User: The target is a bacterial NTP pyrophosphohydrolase MazG-like domain-containing protein.

Target sequence: MSLDELGQRAMSIHALYDRMNLHERGRVWTREEFMLGFVGDVGDLAKLVMAQEGARKARGGPDALDHELADCLWSVLVIAKLYGVDLEAAFHRTMTELEHVIASKIPCERD

Starting nanobody, numbered sequentially along the chain: EVQLLESGGGLVQPGGSLRLSCAASGFTDIYYMLSWVRQAPGKGPEWVSGIIEFLGSTYYADSVKGRFTISRDNSKNTLYLQMNSLRAEDTAVYYCAKSRMRKGGFEMDYRGQGTLVTVSS

Backbone model:
Amino acid sequence: MSLDELGQRAMSIHALYDRMNLHERGRVWTREEFMLGFVGDVGDLAKLVMAQEGARKARGGPDALDHELADCLWSVLVIAKLYGVDLEAAFHRTMTELEHVIASKIPCERD
Amino acid sequence: EVQLLESGGGLVQPGGSLRLSCAASGFTDIYYMLSWVRQAPGKGPEWVSGIIEFLGSTYYADSVKGRFTISRDNSKNTLYLQMNSLRAEDTAVYYCAKSRMRKGGFEMDYRGQGTLVTVSS
């Protein structure tokens, strides 16, 4: 499944949230409000990662990390679609640049 | 510790006005919505209005648009609901609530003890 296909699916769920917010709250979220929702999701992801590393008593069922990773990915896909970013192309260009920048900072292997 | 303390409820005639206050403190979230939720006798809770302080964004249920105004005093950690043109159907216990922002929606965290508003002749 392509990144574009995942983005299309993500936008269908975004549209459901817009309908819910319009019905329940009288209007849809702005892009800024959506971004604050994403920041909240990242905070939840951080807590789940800390719980995994604590080992003994994770809260939130066995799929909580999977769900929160999916929520964070959903947010990135939506933002890309809202701003007309070709996310796959942008990802590849960014990774190529990082390879060059990072590789240039690694000393040559010494005996 | 989170604290949400409502005040300003009372008895008022139809067409009258009241201003509700909520002293709101102790939040660890940076971004959240403060809101008013009401519950009439024998009914489920009904969300009324909300504000995202960081953005200044306001939200209103259709049933109160044009009559109610939500606001916040940045210097006093106080949420307000100005209620004008009150009707009998506005009779309810009004709660101040705090919600987290997640994905595309809001999730209620905390609710206060409530303040009673009675609109009656």
């Amino acid at each position: 499944m392509s990144l574009d296909e995942l983005g299309q699916r993500a936008m269908s769920i975004h549209a459901l949230y817009d309908r819910m917010n319009l019905h329940e709250r009288g209007r849809v979220w702005t892009r800024e409000e959506f971004m604050l929702g994403f920041v909240g999701d990242v905070g939840d992801l951080a807590k789940l990662v800390m719980a995994q590393e604590g080992a003994r008593k994770a809260r939130g069922g066995p799929d909580a990390l999977d769900h929160e990773l999916a929520d964070c990915l959903w947010s990135v896909l939506v933002i890309a679609k809202l701003y007309g970013v070709d996310l796959e192309a942008a990802f590849h260009r960014t990774m190529t640049e990082l390879e060059h920048v990072i590789a240039s900072k690694i000393p040559c292997e010494r005996d | 510790e989170v604290q949400l303390l409502e005040s300003g409820g009372g008895l008022v005639q139809p067409g009258g006005s009241l201003r509700l206050s909520c002293a709101a403190s102790g939040f660890t979230d940076i971004y959240y919505m403060l809101s008013w939720v009401r519950q009439a006798p024998g009914k489920g809770p009904e969300w009324v209005s909300g504000i995202i302080e960081f953005l200044g964004s306001t939200y209103y249920a259709d049933s109160v648009k044009g009559r109610f105004t939500i606001s916040r005093d940045n210097s006093k950690n106080t949420l307000y609901l100005q209620m004008n043109s009150l009707r009998a159907e506005d009779t309810a216990v009004y709660y101040c609530a705090k919600s987290r922002m997640r994905k595309g929606g809001f999730e209620m965290d905390y609710r206060g003890q409530g303040t009673l508003v009675t609109v009656s002749s």

All structures and changes in binding here are computed predictions, not measurements.

Tell me what Y31G in the binder does to affinity for the target.

Model: It raises predicted affinity. Y31, in CDR1, rests against the target's L36 and V39, whereas glycine only grazes L36. Losing contact does not explain a gain, though glycine's flexibility may let the loop settle more comfortably. Y31G is carried forward.

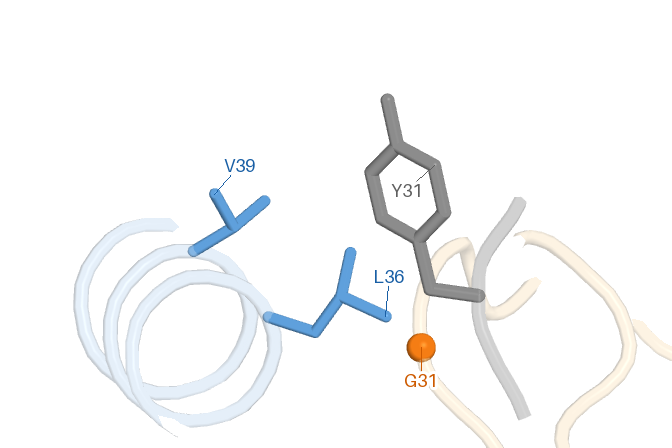
Y31G beside target L36 and V39, with the old side chain in gray, the new residue in orange and the target's residues in blue. In every panel, a dashed line is a polar contact in that particular model; only those that persist from model to model count as bonds in the text.

User: Does the I52Y variant lose affinity for the target?

Model: Yes, a large loss is predicted. I52, in CDR2, sits against the target's E33. With tyrosine there is no reliable bound arrangement to inspect, but its wide, rigid ring may not fit where the smaller isoleucine does. The binder keeps I52.

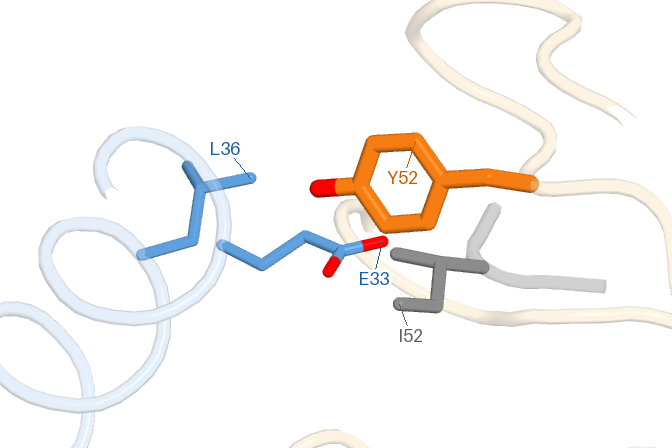
I52Y with target E33 and L36.

User: What do Y59N and F106L together do to binding?

Model: They greatly weaken predicted binding. Y59, in CDR2, lies against target R25, R27, W29 and E33 and hydrogen-bonds to E33, while F106, in CDR3, meets target R25 and W29. The new design cannot be placed with confidence. Aromatic faces suit arginine and tryptophan, so removing both rings plausibly strips this patch of its partners, although neither replacement can be blamed alone. Both are dropped.

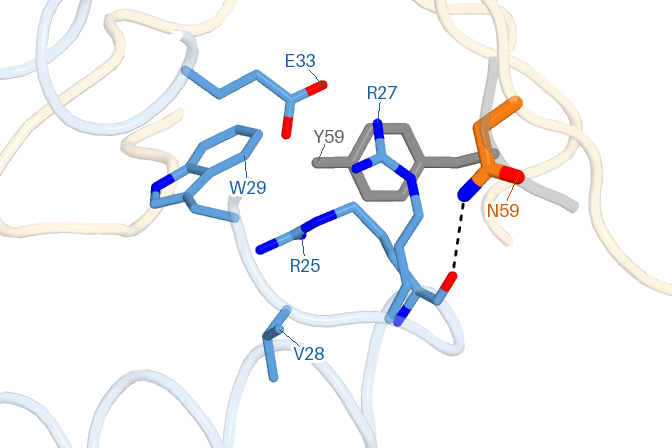
Y59N with target R25, R27, V28, W29 and E33.

User: Does R102I strengthen or weaken the complex with the target?

Model: It weakens the modelled complex severely. R102, in CDR3, contacts target G40 and forms a salt bridge with target D44. Where isoleucine would sit is uncertain, but a short, uncharged side chain cannot make that bridge, which probably contributes to the loss. R102 stays.

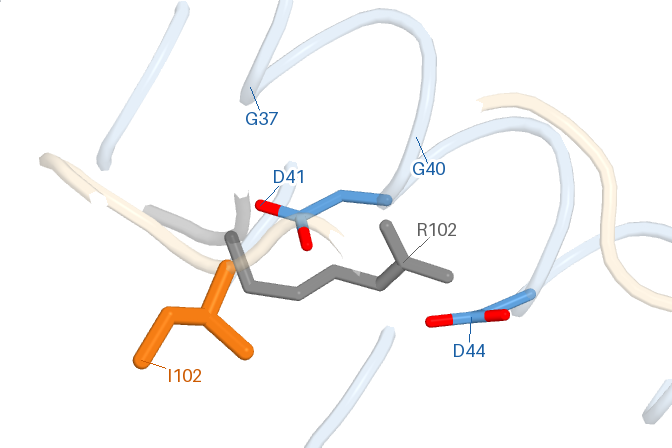
R102I with target G37, G40, D41 and D44.

User: Choose one label for F106I: beneficial, detrimental, or neutral.

Model: Detrimental, and strongly so in the prediction. The binder gives up the ring that lies against target R25 and W29, and no dependable structure of the complex emerges. Isoleucine is also hydrophobic, so the size or flat shape of phenylalanine seems to matter. F106 is retained.

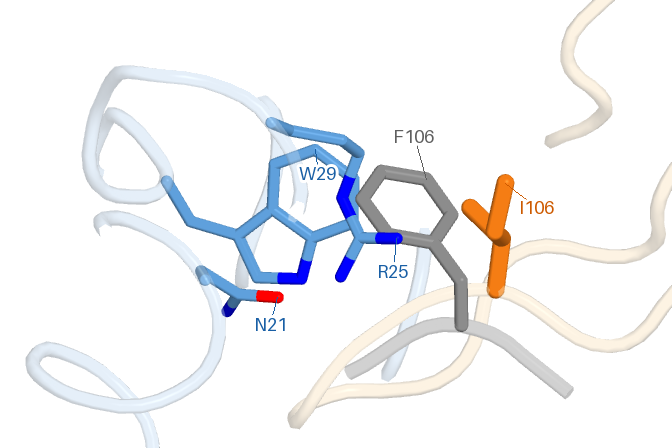
F106I with target N21, R25 and W29.

User: Tell me what S99E does to affinity.

Model: It raises the computed affinity. S99, in CDR3, has no lasting contact with the target, but glutamate forms a salt bridge with R25 on a target helix. Its extra length and negative charge likely let it use a partner that serine leaves unengaged. S99E joins Y31G in the best design so far.

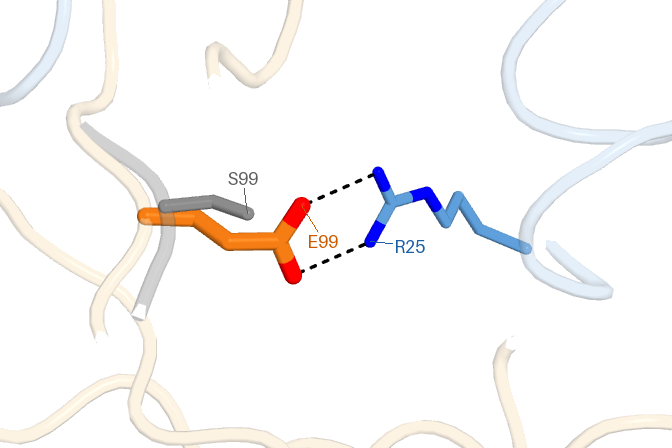
S99E with target R25.

User: Does the variant with G31M and M101K lose affinity?

Model: Yes, it is expected to lose a great deal. In the binder, G31 only brushes target L36, while M101, in CDR3, nestles among target W29, E33 and L36. The new contacts cannot be reliably described. Lysine may put a charge in a largely nonpolar spot, even with E33 nearby, but the added bulk at binder position 31 could also hurt. Neither is kept.

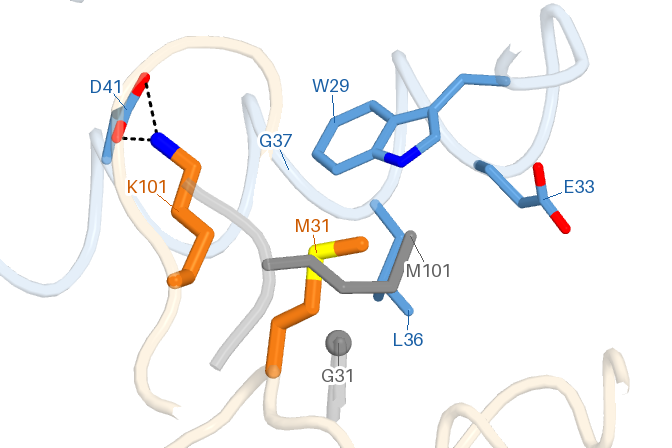
M101K and G31M with target W29, E33, L36, G37 and D41.

User: What do I30F and F106W do to binding?

Model: They weaken it in the prediction. F30, in CDR1, meets target V39 as isoleucine does, and W106 keeps the contacts with target R25 and W29. Elsewhere, binder R100 gains a salt bridge to target D44, and binder K103 gains a backbone hydrogen bond to target Y17 but leaves target W74. These shifts do not clearly explain the loss or show which larger side chain is responsible. Both replacements are set aside.

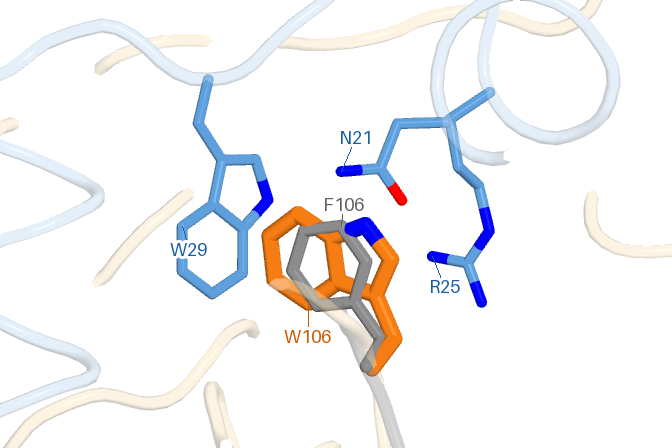
F106W with target N21, R25 and W29.

User: Do T58D and K103G strengthen or weaken the complex?

Model: They strengthen the predicted complex. In CDR2, T58 makes a backbone hydrogen bond to target R27, whereas D58 has no persistent partner. In CDR3, K103 lies along target Y17, D71 and W74 and pairs its charge with D71. Glycine gives those up, keeps the backbone hydrogen bond to target D41 and adds one to the backbone of target G37.

Nearby, binder R100 and R102 gain salt bridges to target D44 and D41 respectively, and binder I30 reaches target L36. Meanwhile, binder L55 and S57 lose their contacts with target E33, and binder Y59 leaves target R25. Glycine may let CDR3 sit closer to the target helix, but the two replacements are not separated. Both are carried forward.

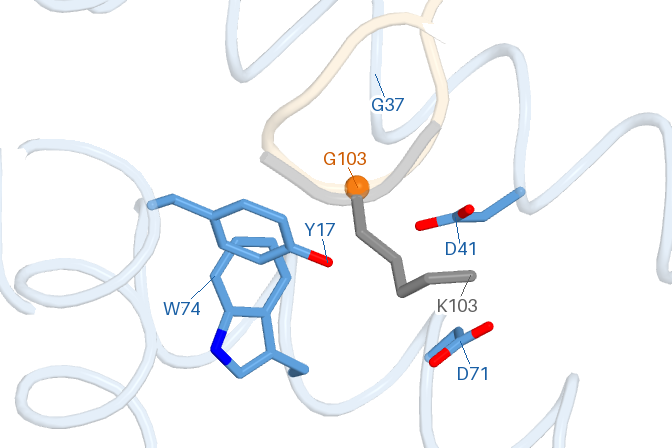
K103G with target Y17, G37, D41, D71 and W74.

User: Choose one label for E99D with F106Y: beneficial, detrimental, or neutral.

Model: Detrimental to predicted binding. Binder D99 still forms the salt bridge with target R25, and binder Y106 stays against target R25 and W29 while adding a hydrogen bond to W29. The contacts therefore offer no clear cause. The shorter acid may bridge with poorer geometry, or the hydroxyl may be costly to bury. E99 and F106 remain.

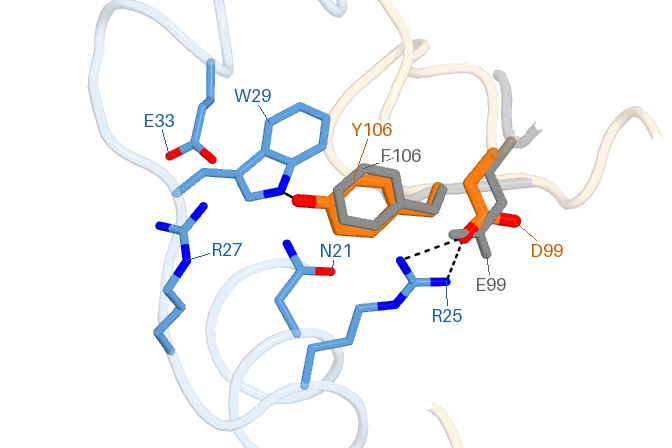
F106Y and E99D with target N21, R25, R27, W29 and E33.

User: Tell me what I52R does to affinity.

Model: It lowers predicted affinity. Arginine keeps the contact with target E33 and adds a salt bridge to it, but its CDR2 neighbors lose ground: F54 leaves target L36, and L55 leaves target E32 and L36. Taken with I52Y, this suggests that a larger side chain disturbs the loop, even when its charge suits the target. I52 stays.

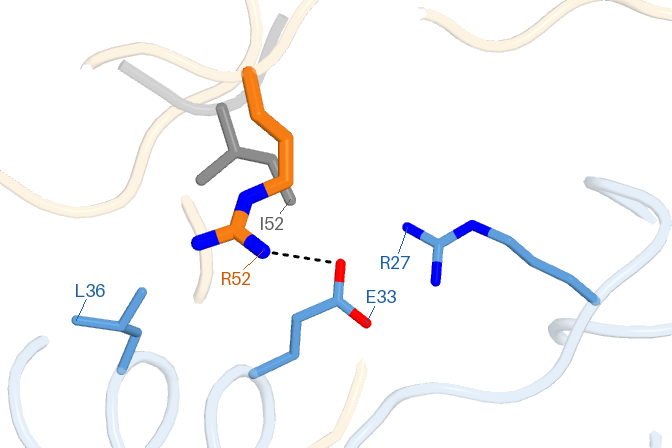
I52R with target R27, E33 and L36.

User: Does the variant with G31Y and M101L lose affinity?

Model: Yes, affinity is predicted to fall. The restored Y31 again meets target L36 and V39, while binder I30 loses both. L101 touches the same target residues as methionine: W29, E33 and L36. Tyrosine may displace I30, which would fit the earlier gain from Y31G, but leucine's branched shape could contribute too. Neither replacement is kept.

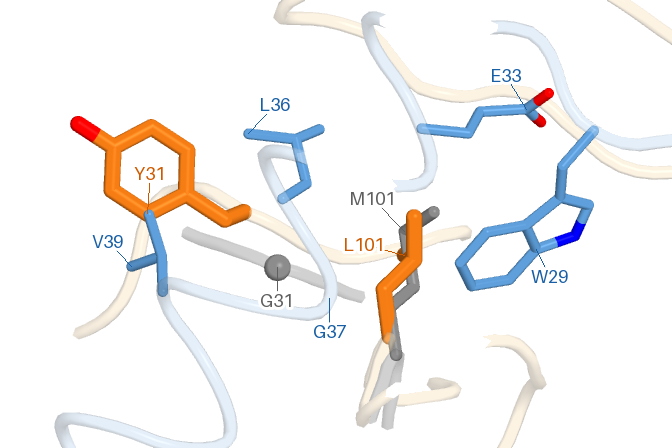
M101L and G31Y with target W29, E33, L36, G37 and V39.

User: What do F54L and F106Y do to binding?

Model: Nothing notable; predicted binding holds steady. L54 takes over the contact of F54 with target L36, although binder I30 loses its own. Y106 still lies against target R25 and W29 and adds hydrogen bonds to target R27 and W29. Tyrosine is tolerated in this pairing, making E99D the likelier cause of the earlier loss. The best design so far is unchanged.

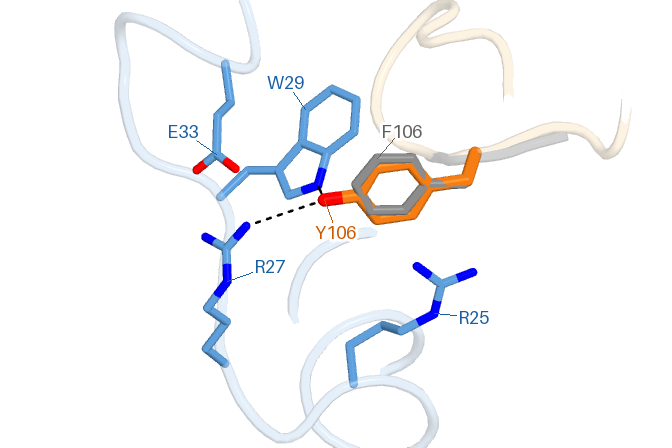
F106Y with target R25, R27, W29 and E33.

User: Does G105K strengthen or weaken the complex?

Model: It does neither, according to the prediction. G105, in CDR3, skims target Y17, M20, N21 and W29, while lysine settles against Y17. There appears to be room for a side chain, but this one brings no net benefit, so G105 stays.

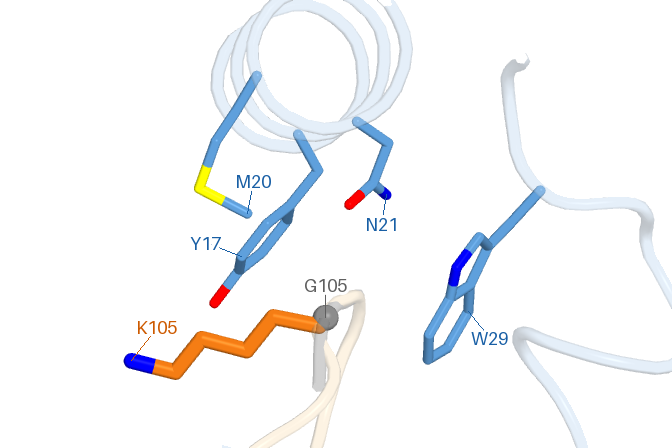
G105K with target Y17, M20, N21 and W29.

User: Choose one label for F54W with R102F: beneficial, detrimental, or neutral.

Model: Detrimental, with a large predicted loss. In the best design so far, R102 forms salt bridges with target D41, D44, E68 and D71. Phenylalanine loses them all and makes only glancing contact with target G37, G40 and D41. Binder W54 still meets target L36, binder I30 leaves it, and binder Y59 gains a hydrogen bond to target E33. Given the result for R102I, the missing positive charge is the likely main cause, though F54W is not tried alone. Both are dropped.

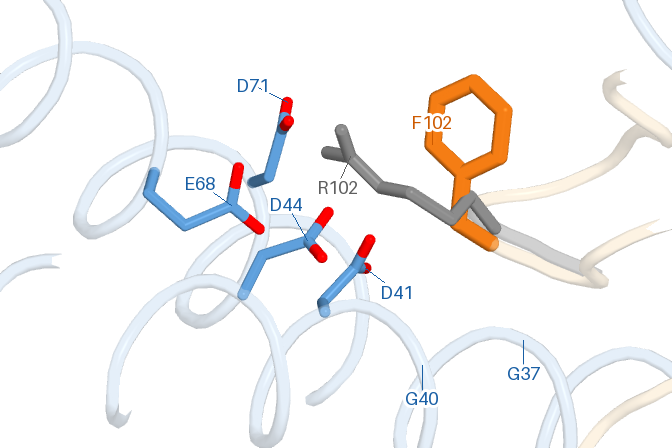
R102F with target G37, G40, D41, D44, E68 and D71.

User: Tell me what F54L alone does to affinity.

Model: It leaves predicted affinity about the same. Leucine rests on target L36 as phenylalanine does, while binder I30 again loses that contact. A smaller hydrophobic side chain seems sufficient here, and the result also suggests that F106Y is roughly neutral in the earlier pairing. F54 is retained.

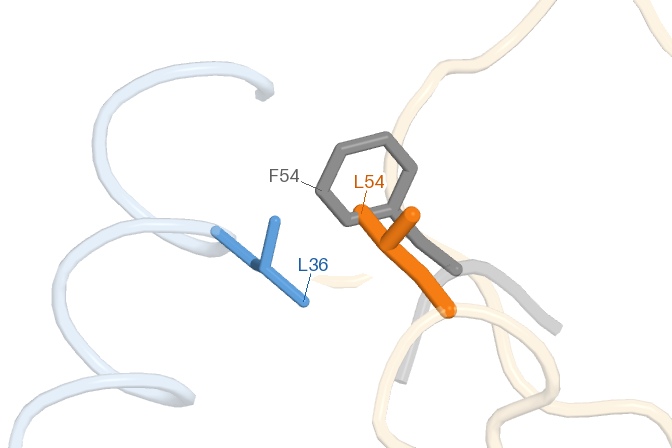
F54L with target L36.

User: Which design is best overall?

Model: The one carrying Y31G, T58D, S99E and K103G. It is predicted to bind far better than the starting nanobody, with moderate confidence in its modelled interface.

Final sequence: EVQLLESGGGLVQPGGSLRLSCAASGFTDIGYMLSWVRQAPGKGPEWVSGIIEFLGSDYYADSVKGRFTISRDNSKNTLYLQMNSLRAEDTAVYYCAKERMRGGGFEMDYRGQGTLVTVSS

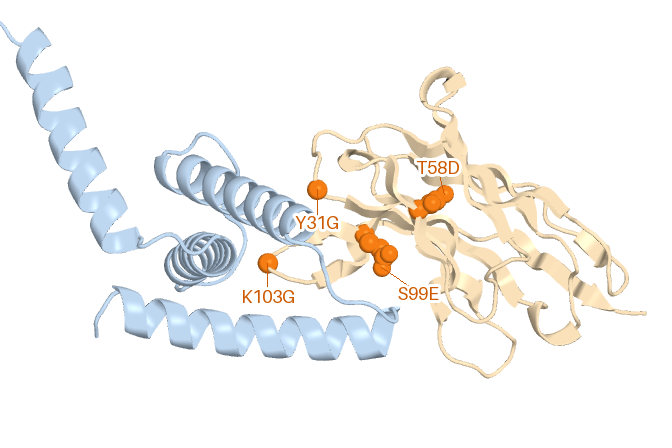
The final complex, with the target in pale blue, the binder in pale orange and the side chains that differ from the start as orange spheres.

User: What does this target want from a binder?

Model: The predictions favor a CDR3 that matches the target's charges. Binder R102 faces the acidic cluster of target D41, D44, E68 and D71, supported by binder R100, while binder E99 pairs with target R25. Binder G103 and G104 add backbone hydrogen bonds, the first to target G37 and D41 and the second to target N21.

They also favor nonpolar side chains of suitable size. Binder position 106 prefers phenylalanine, or apparently tyrosine, against target R25 and W29, and binder M101 fits among target W29, E33 and L36. A compact I52 in the binder sits by target E33, binder I30, F54 and L55 cover the area around target L36, and glycine does better than tyrosine at binder position 31. The binder tolerates leucine at 54 and lysine at 105.

The predictions argue against a hydrophobic replacement for binder R102, an aliphatic side chain at 106 and added bulk at 52. Y59N, E99D, M101K, M101L and F106W are also suspect, though each appears only alongside another replacement. A new salt bridge or hydrogen bond does not guarantee better predicted binding, especially when neighboring residues lose their packing.